The surface covered by this binder is mostly helical, and it mixes aromatic and other nonpolar side chains with polar and charged ones. It belongs to a DUF7674 domain-containing protein from the Chryseobacterium group.

Target sequence: MNYKEAVSEIIKVIPQSKKDFSETYISNNPYMVINTFLRYIKKSIQENNNEVIQQYFQKMNDLYEKGDAALKNAVENVFIYSLDSLTFSCKAVRRQEIFSMLSLSLNKKYLHQVYKSGL

Starting binder, an 81-residue minibinder: SEEIKKELKKLKEQLREILKEIKKGNIKNFFELFVKFLKVYQEYSRILIKYDIQDPEVEELEEKGEEAIHKHGKKVYKKEQ

Co-folded model of the target and the binder:
Amino acid sequence: MNYKEAVSEIIKVIPQSKKDFSETYISNNPYMVINTFLRYIKKSIQENNNEVIQQYFQKMNDLYEKGDAALKNAVENVFIYSLDSLTFSCKAVRRQEIFSMLSLSLNKKYLHQVYKSGL
Amino acid sequence: SEEIKKELKKLKEQLREILKEIKKGNIKNFFELFVKFLKVYQEYSRILIKYDIQDPEVEELEEKGEEAIHKHGKKVYKKEQ
């Protein structure tokens, strides 16, 4: 799966994102594609809509698992490095609940990053 | 603690410096700077979460990062065409 196919997959779960991806500077860059998806994830967390959050995390898990090298790199560098900021306003129990929606592969990437940083 | 306050000040200075570099509009390193901003912002956020620190600048820096990425990302894309 390349990042253009990822745009199609994101629009399937977030039809209103089609307008964002009509901007070619967004849709032609895997980092901007994942960053745009993150804005919708952040909004779903702020709205406390658990079903939507799970649906979006499942889609992100699928993008990572099926993604080519460029798409996997974008998920690792954009999504994983944004997880703390995405959940910043959440209480500890809620933050753990959201983190439990990560696939094993993505959870391992996050933990590796935390372990390496020493924080 | 004083050590944590010093580390937070350092990270915020790094974030502002990265934003300044992004605003210069250098095509060659724009996405490298974008990823660097996210990495430093994650460290900053993690410290705030770990020590339960309320920092009013956290939302400001996030908003400025998002604005810079879109404003200057448009310029980078235009020049690559």

The binder's second helix runs from target Tyr31 past Val78 and Tyr81 to Asp84, Ser85 and Phe88. Its third helix runs back past target Lys42, Arg39 and Met32 to Tyr25. All structures and binding outcomes here come from computation, not from measurement.

Mutations are always in the binder. Each variant is made from, and compared with, the parent sequence, meaning the best design so far.

## Variant 1: Leu38Tyr

The binder bearing Leu38Tyr is predicted to stick to the target far worse than the parent sequence. Leucine rests against target Val78, whereas the tyrosine variant cannot be placed reliably on the target. A larger ring with a polar tip probably suits this nonpolar contact poorly. The parent stays.

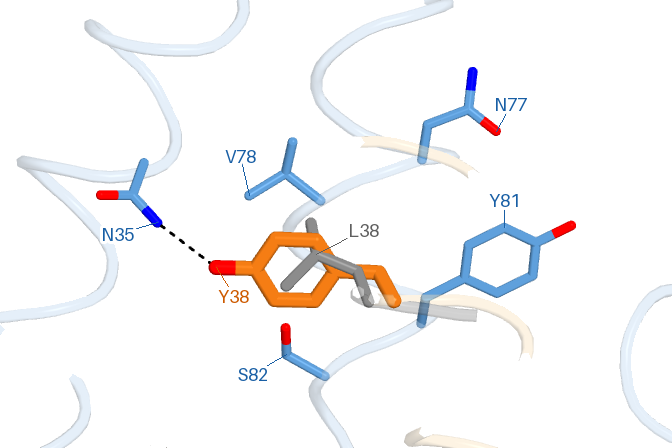
Leu38Tyr near target Asn35, Val78 and Tyr81, with the old side chain gray, the new one orange and target residues blue. Only one of the repeated predictions is pictured each time, with dashes for its possible hydrogen bonds; only those that persist from model to model count as bonds in the text.

## Variant 2: Phe34Ile, Leu38Phe, Ser45Arg, Glu66Arg

With Phe34Ile, Leu38Phe, Ser45Arg and Glu66Arg, predicted affinity is severely compromised. No dependable binding geometry emerges. In the parent, Phe34 meets target Tyr31 and Asn35, Leu38 meets Val78, and Ser45 meets Asp84 and Ser85. Binder Glu66 forms a salt bridge with target Arg39, so an arginine there could turn attraction into repulsion, but the four effects cannot be separated. None is kept.

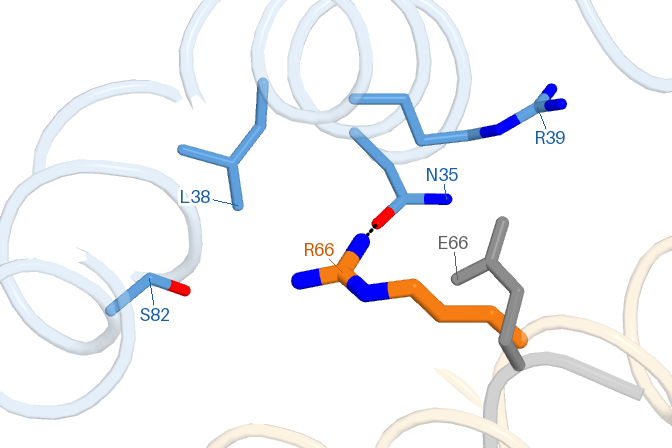
Glu66Arg with target Asn35, Leu38, Arg39 and Ser82.

## Variant 3: Lys39Met, Lys74His

For Lys39Met with Lys74His, modelled binding goes down sharply. The parent's lysines lie against target Tyr81 and Tyr25, respectively, and the variant's position on the target is uncertain. Lysine offers an aromatic ring both a flexible hydrocarbon chain and a positive charge, and either replacement may disturb that pairing. Both lysines stay.

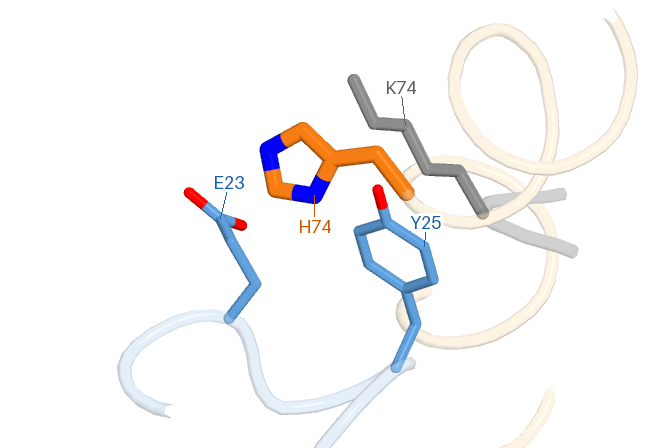
Lys74His beside target Glu23 and Tyr25.

## Variant 4: Gln42Leu

The Gln42Leu binder is expected to hold the target far more weakly than its parent. Glutamine hydrogen-bonds to the target backbone at Ile80, Leu83 and Asp84, and also touches Tyr81. With leucine, the model finds no convincing complex. Leucine's side chain cannot form hydrogen bonds, which plausibly explains the loss, and the mutation is dropped.

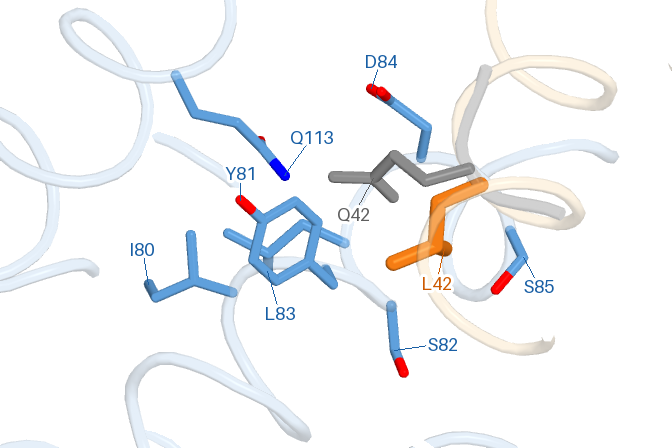
Gln42Leu, laid onto the earlier design's pose, among target Ile80, Tyr81, Leu83 and Asp84.

## Variant 5: Gln42Tyr, Glu43Asp, Lys50Asn, Val58Ile

Computed affinity is compromised by Gln42Tyr, Glu43Asp, Lys50Asn and Val58Ile together. Tyrosine touches target Tyr81, Ser82 and Ser85 but lacks glutamine's hydrogen bonds to the backbone. Binder Asp43 gains a hydrogen bond to target Tyr81 and Asn50 reaches target Leu119, while Ile58 loses valine's contact with target Phe88. Farther off, both Phe31 and Phe34 of the binder leave target Tyr31. The new contacts apparently fail to repay these losses, and the parent remains.

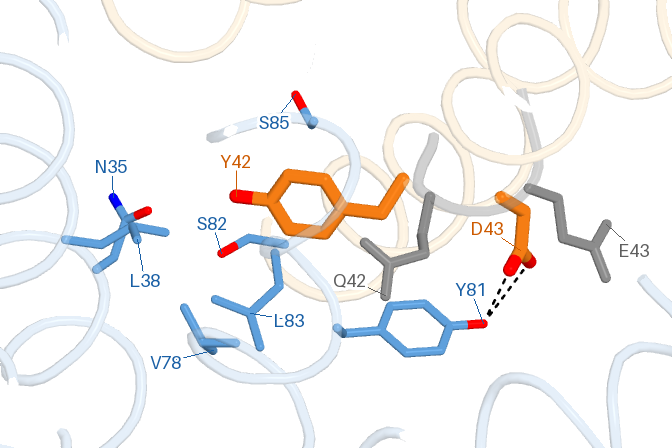
Gln42Tyr and Glu43Asp near target Tyr81, Ser82, Leu83 and Ser85.

## Variant 6: Gly73Ala

With Gly73Ala, predicted binding goes up. Glycine, in the third helix, only grazes target Tyr25, whereas alanine's methyl group nestles against both Tyr25 and Met32. It probably fills a small gap, and alanine also favors a helix more than glycine does. Elsewhere, binder Arg46 gains a hydrogen bond to target Tyr110, while Gln42 loses its bond to the backbone of target Leu83. This variant becomes the parent sequence.

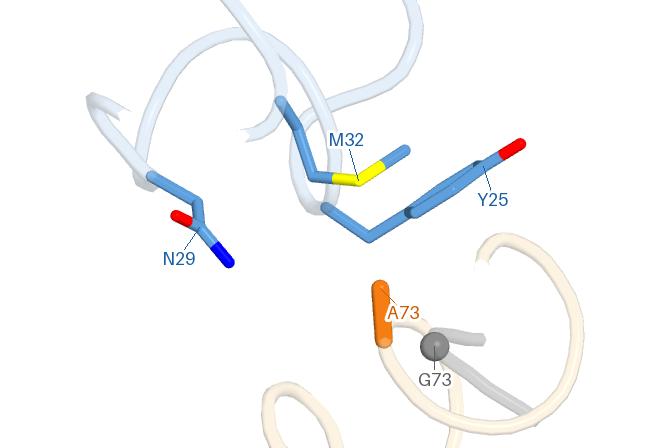
Gly73Ala facing target Tyr25, Asn29 and Met32.

## Variant 7: Val35Ile, Gln42Leu

Carrying Val35Ile and Gln42Leu, the binder is modelled to stick far worse than the new parent. Isoleucine keeps valine's contacts with target Tyr31 and Asn77. Glutamine, in this parent, touches target Tyr81 and hydrogen-bonds to Gln113, whereas leucine simply leans on target Asp84 and Gln113. Since Gln42Leu has already fared badly alone, it is the likelier cause. Neither mutation is retained.

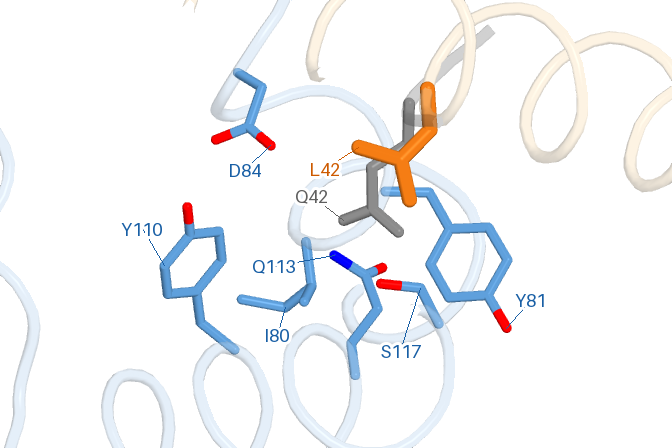
Gln42Leu with target Tyr81, Asp84, Tyr110 and Gln113.

## Variant 8: Glu62Leu

Expected affinity for Glu62Leu is compromised. The glutamate forms a salt bridge with target Lys42, while leucine hardly reaches Lys42 or Ser85. One helical turn away, binder Glu66 also loses its hydrogen bond to target Asn35 and its salt bridge with Arg39. This polar stretch seems to offer a hydrocarbon side chain little in return, so Glu62 stays.

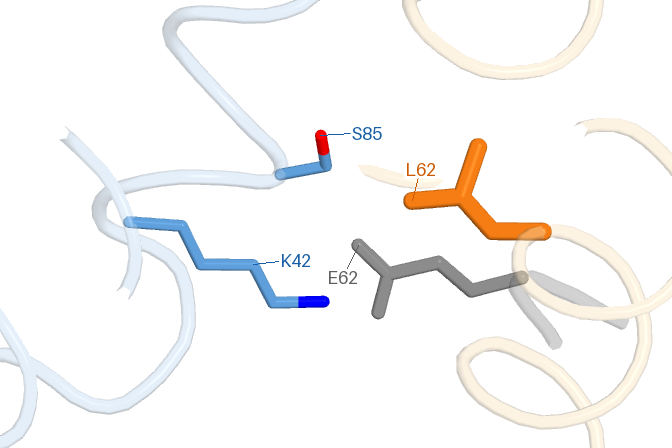
Glu62Leu beside target Lys42 and Ser85.

## Variant 9: Phe34Asn, Tyr41Gln

For Phe34Asn with Tyr41Gln, computed binding stays about where it was. Phenylalanine contacts target Tyr31, Asn35 and Val78, but asparagine only brushes Tyr31. Glutamine keeps tyrosine's contact with target Ser85 and adds a hydrogen bond to it, and binder His70 gains one to target Arg39. Gains may offset losses, or the Phe34 ring may matter less than its contacts suggest. The parent is unchanged.

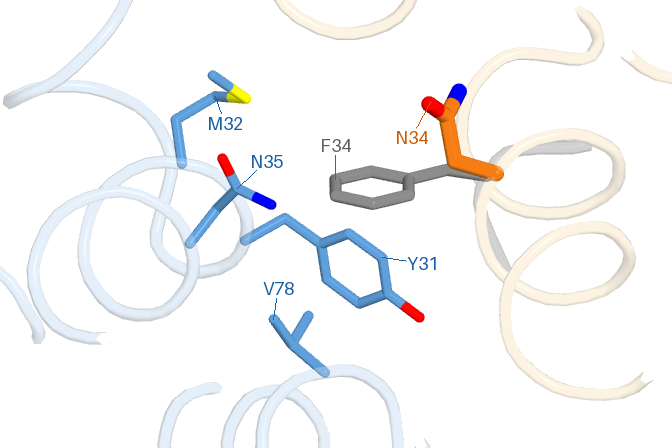
Phe34Asn near target Tyr31, Met32, Asn35 and Val78.

## Variant 10: Ala73Lys, Lys74Phe

The binder with Ala73Lys and Lys74Phe is predicted to attach far less well than its parent. Both original residues touch target Tyr25, and the alanine also touches Met32. The variant has no trustworthy docked arrangement. Lysine may be too long for the space that a methyl group fills, although the new ring beside it could also be responsible. The pair is discarded.

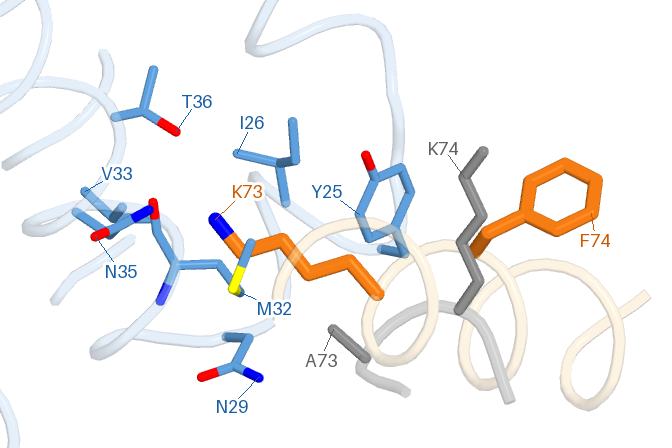
Ala73Lys and Lys74Phe, laid onto the earlier design's pose, near target Tyr25, Ile26 and Met32.

## Variant 11: Glu62Ile, Lys74Pro

Modelled affinity for Glu62Ile with Lys74Pro is heavily compromised. Isoleucine gives up the salt bridge with target Lys42 and finds no steady partner. Proline still touches target Tyr25, but nearby binder His70 no longer lies snugly against target Tyr25 and Met32. Proline lacks the backbone NH that a helix needs, so local distortion may compound the lost charge pair. Neither goes forward.

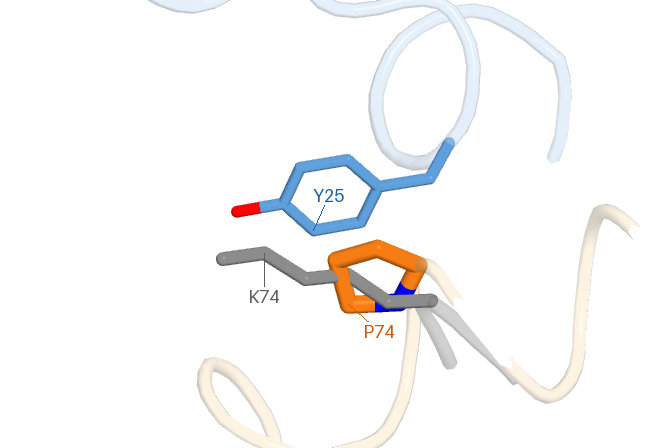
Lys74Pro beside target Tyr25.

## Variant 12: Phe34Leu, Leu38Phe, Glu43Ala, Glu62Asn

With Phe34Leu, Leu38Phe, Glu43Ala and Glu62Asn, expected binding goes down. Leu34 keeps only target Tyr31 of its former partners, and Ala43 loses glutamate's contact with target Ser117. Asn62 replaces the salt bridge to target Lys42 with a hydrogen bond, and binder Glu59 takes over the charge pairing. Phe38 touches target Val78 and Tyr81, showing that a ring can be accommodated here. No single cause stands out, and the parent stays.

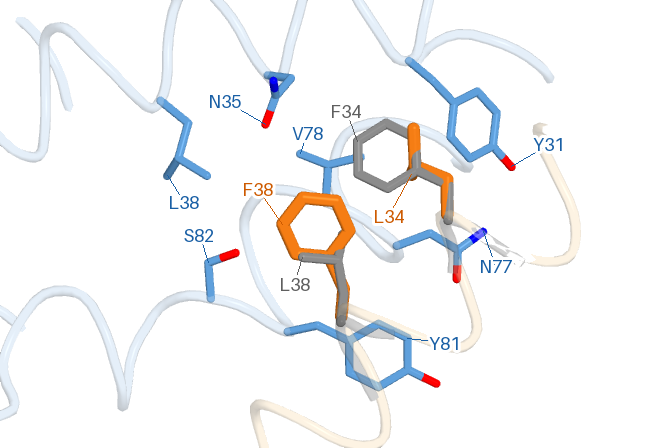
Leu38Phe and Phe34Leu near target Tyr31, Asn35, Val78 and Tyr81.

## Variant 13: Ala73Leu

The Ala73Leu binder is computed to stick less well than the parent sequence. Leucine touches the same target residues as alanine, Tyr25 and Met32, and binder Gln42 even gains hydrogen bonds to the target backbone and Asp84. The contacts therefore do not explain the decline. Since alanine outperforms both glycine and leucine, we infer that the space suits roughly one methyl group. Alanine stays.

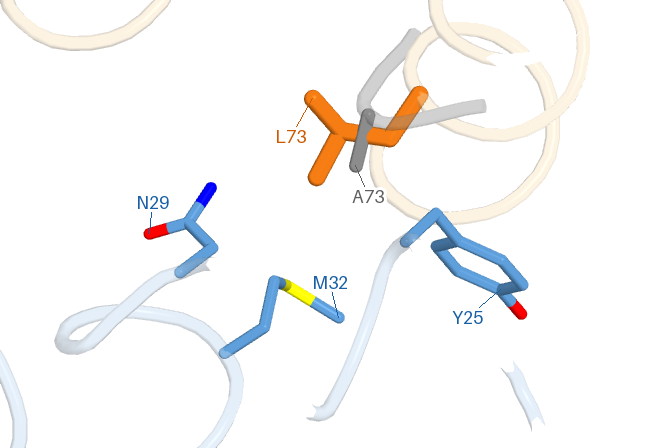
Ala73Leu facing target Tyr25, Asn29 and Met32.

## Variant 14: Glu43Gln, Arg46Trp, Glu66Tyr, His70Gly

Predicted affinity is badly compromised by Glu43Gln, Arg46Trp, Glu66Tyr and His70Gly. Gln43 preserves the contact with target Ser117. Trp46 still touches target Val114, but arginine's salt bridge with Asp84 and hydrogen bond to Tyr110 are gone. Tyr66 trades a salt bridge with target Arg39 and a hydrogen bond to Asn35 for one to Ser82. Gly70 all but abandons histidine's hold on target Tyr25, Ile26 and Met32. Any of these losses could contribute, and the set is rejected.

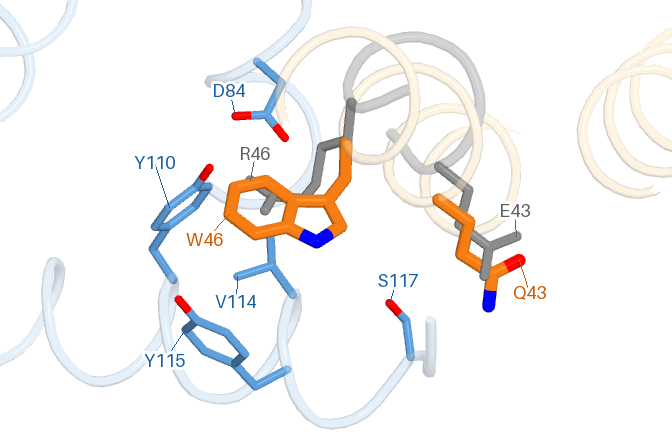
Arg46Trp and Glu43Gln near target Asp84, Tyr110, Val114 and Ser117.

## Variant 15: Val35Gly

For Val35Gly, modelled binding essentially stays put. Valine sits against target Tyr31 and Asn77, while glycine makes only glancing contact with Tyr31 and Tyr81. Binder Phe30 and Phe31 pick up contacts with target Asn29 and Pro30, respectively. Either these compensate or the valine contributes little. The parent keeps its valine.

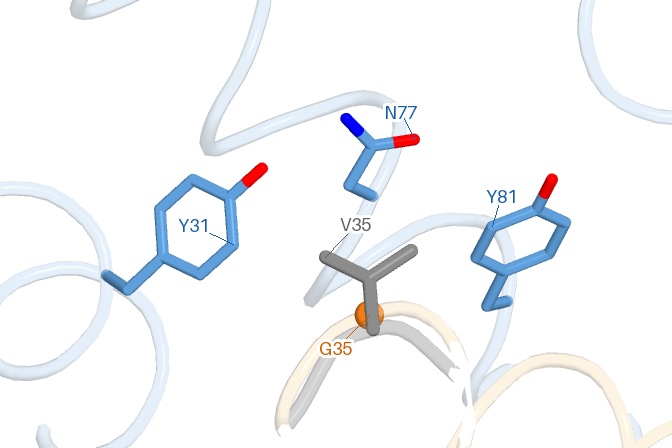
Val35Gly near target Tyr31, Asn77 and Tyr81.

## Variant 16: Tyr41Arg, Glu43Lys

The binder bearing Tyr41Arg and Glu43Lys is expected to stick better than its parent. Where tyrosine merely touches target Ser85, arginine also hydrogen-bonds to Ser82 and Ser85. At position 43, the contact shifts from target Ser117 to Leu119. The gain comes even though binder Glu66 loses its salt bridge with target Arg39. Arginine's long reach and hydrogen-bond donors seem well matched to the serines, but neither mutation is tested alone. Both enter the parent sequence.

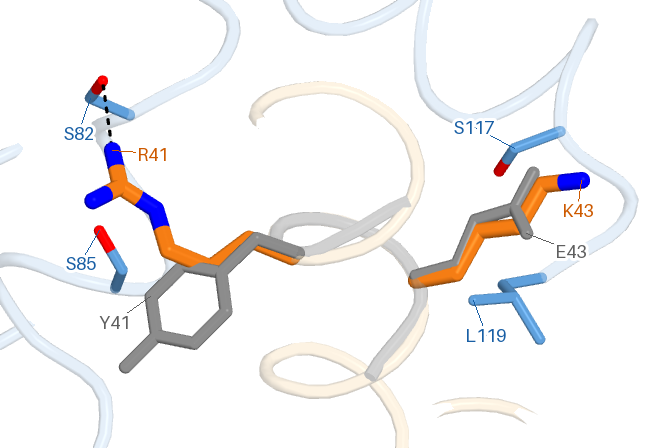
Tyr41Arg and Glu43Lys with target Ser82, Ser85, Ser117 and Leu119.

## Variant 17: Phe34Met, Arg46Glu

Computed affinity for Phe34Met with Arg46Glu is greatly compromised. Methionine preserves phenylalanine's contacts with target Tyr31 and Asn35. Glutamate loses arginine's salt bridge with target Asp84 and its hydrogen bond to Tyr110, and instead sets a negative charge beside Asp84. That repulsion is the likelier explanation, though the pair does not prove it. The parent stands.

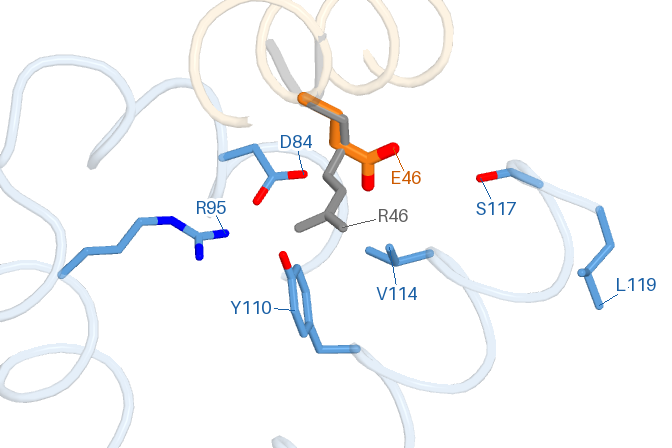
Arg46Glu among target Asp84, Arg95, Tyr110 and Val114.

## Variant 18: Leu19Ile, Ser45Leu, Glu59Lys, Leu61Ile

With Leu19Ile, Ser45Leu, Glu59Lys and Leu61Ile, predicted binding goes up. Leu45 keeps serine's contacts with target Asp84 and Ser85 and extends to Phe88, joining binder Leu48, Ile49 and Val58 around that ring. Positions 19 and 61 have no steady target contact before or after, and Lys59 gives up a salt bridge with target Lys42. Binder Glu62 gains a hydrogen bond to target Ser85, while Arg41 loses one. Fuller burial of target Phe88 is a plausible reason for the gain, but credit belongs to the set, and all four are kept.

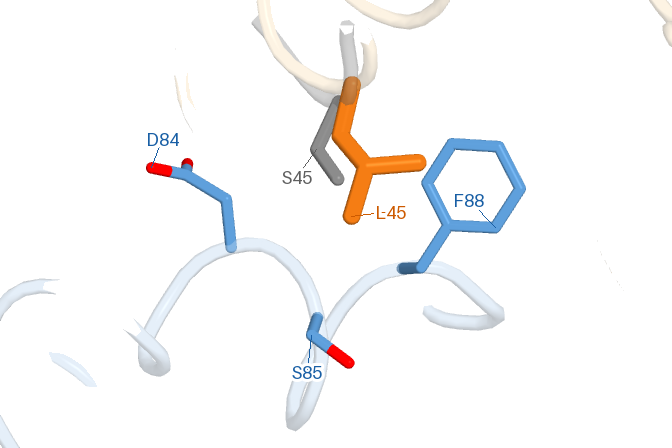
Ser45Leu against target Asp84, Ser85 and Phe88.

## What the predictions favor

The best design overall is variant 18, which carries Leu19Ile, Tyr41Arg, Glu43Lys, Ser45Leu, Glu59Lys, Leu61Ile and Gly73Ala. It is predicted to bind far better than the starting binder, and its interface is modelled with confidence.

Final sequence: SEEIKKELKKLKEQLREIIKEIKKGNIKNFFELFVKFLKVRQKYLRILIKYDIQDPEVKEIEEKGEEAIHKHAKKVYKKEQ

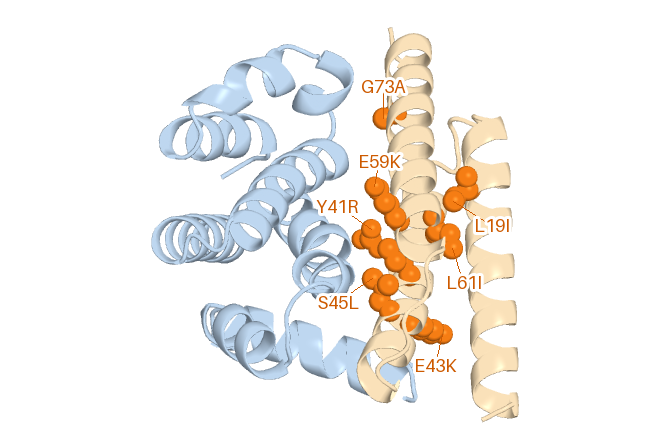
The whole final complex, with the target pale blue, the binder pale orange and side chains that differ from the start as orange spheres.

The predictions favor well-sized nonpolar side chains at three places: binder Ala73 against target Tyr25 and Met32, binder Leu38 against target Val78, and a cluster including binder Leu45 around target Phe88. Between them, they favor polar partners: binder Gln42 near target Tyr81 and Gln113, binder Glu62 near target Lys42 and Ser85, and binder Arg46 near target Asp84 and Tyr110.

Support for Arg46 and Leu45 comes only from combined mutations. The same holds for binder Arg41 by the target's serines, with Lys43 alongside, and for keeping binder Lys39, Glu66, His70 and Lys74. Binder position 35 tolerates losing its side chain, and position 34 may also allow some freedom.

The changes to avoid, by these predictions, are tyrosine at binder position 38, leucine at 42 or 62, bulky residues at 73, and probably a negative charge at 46, facing target Asp84.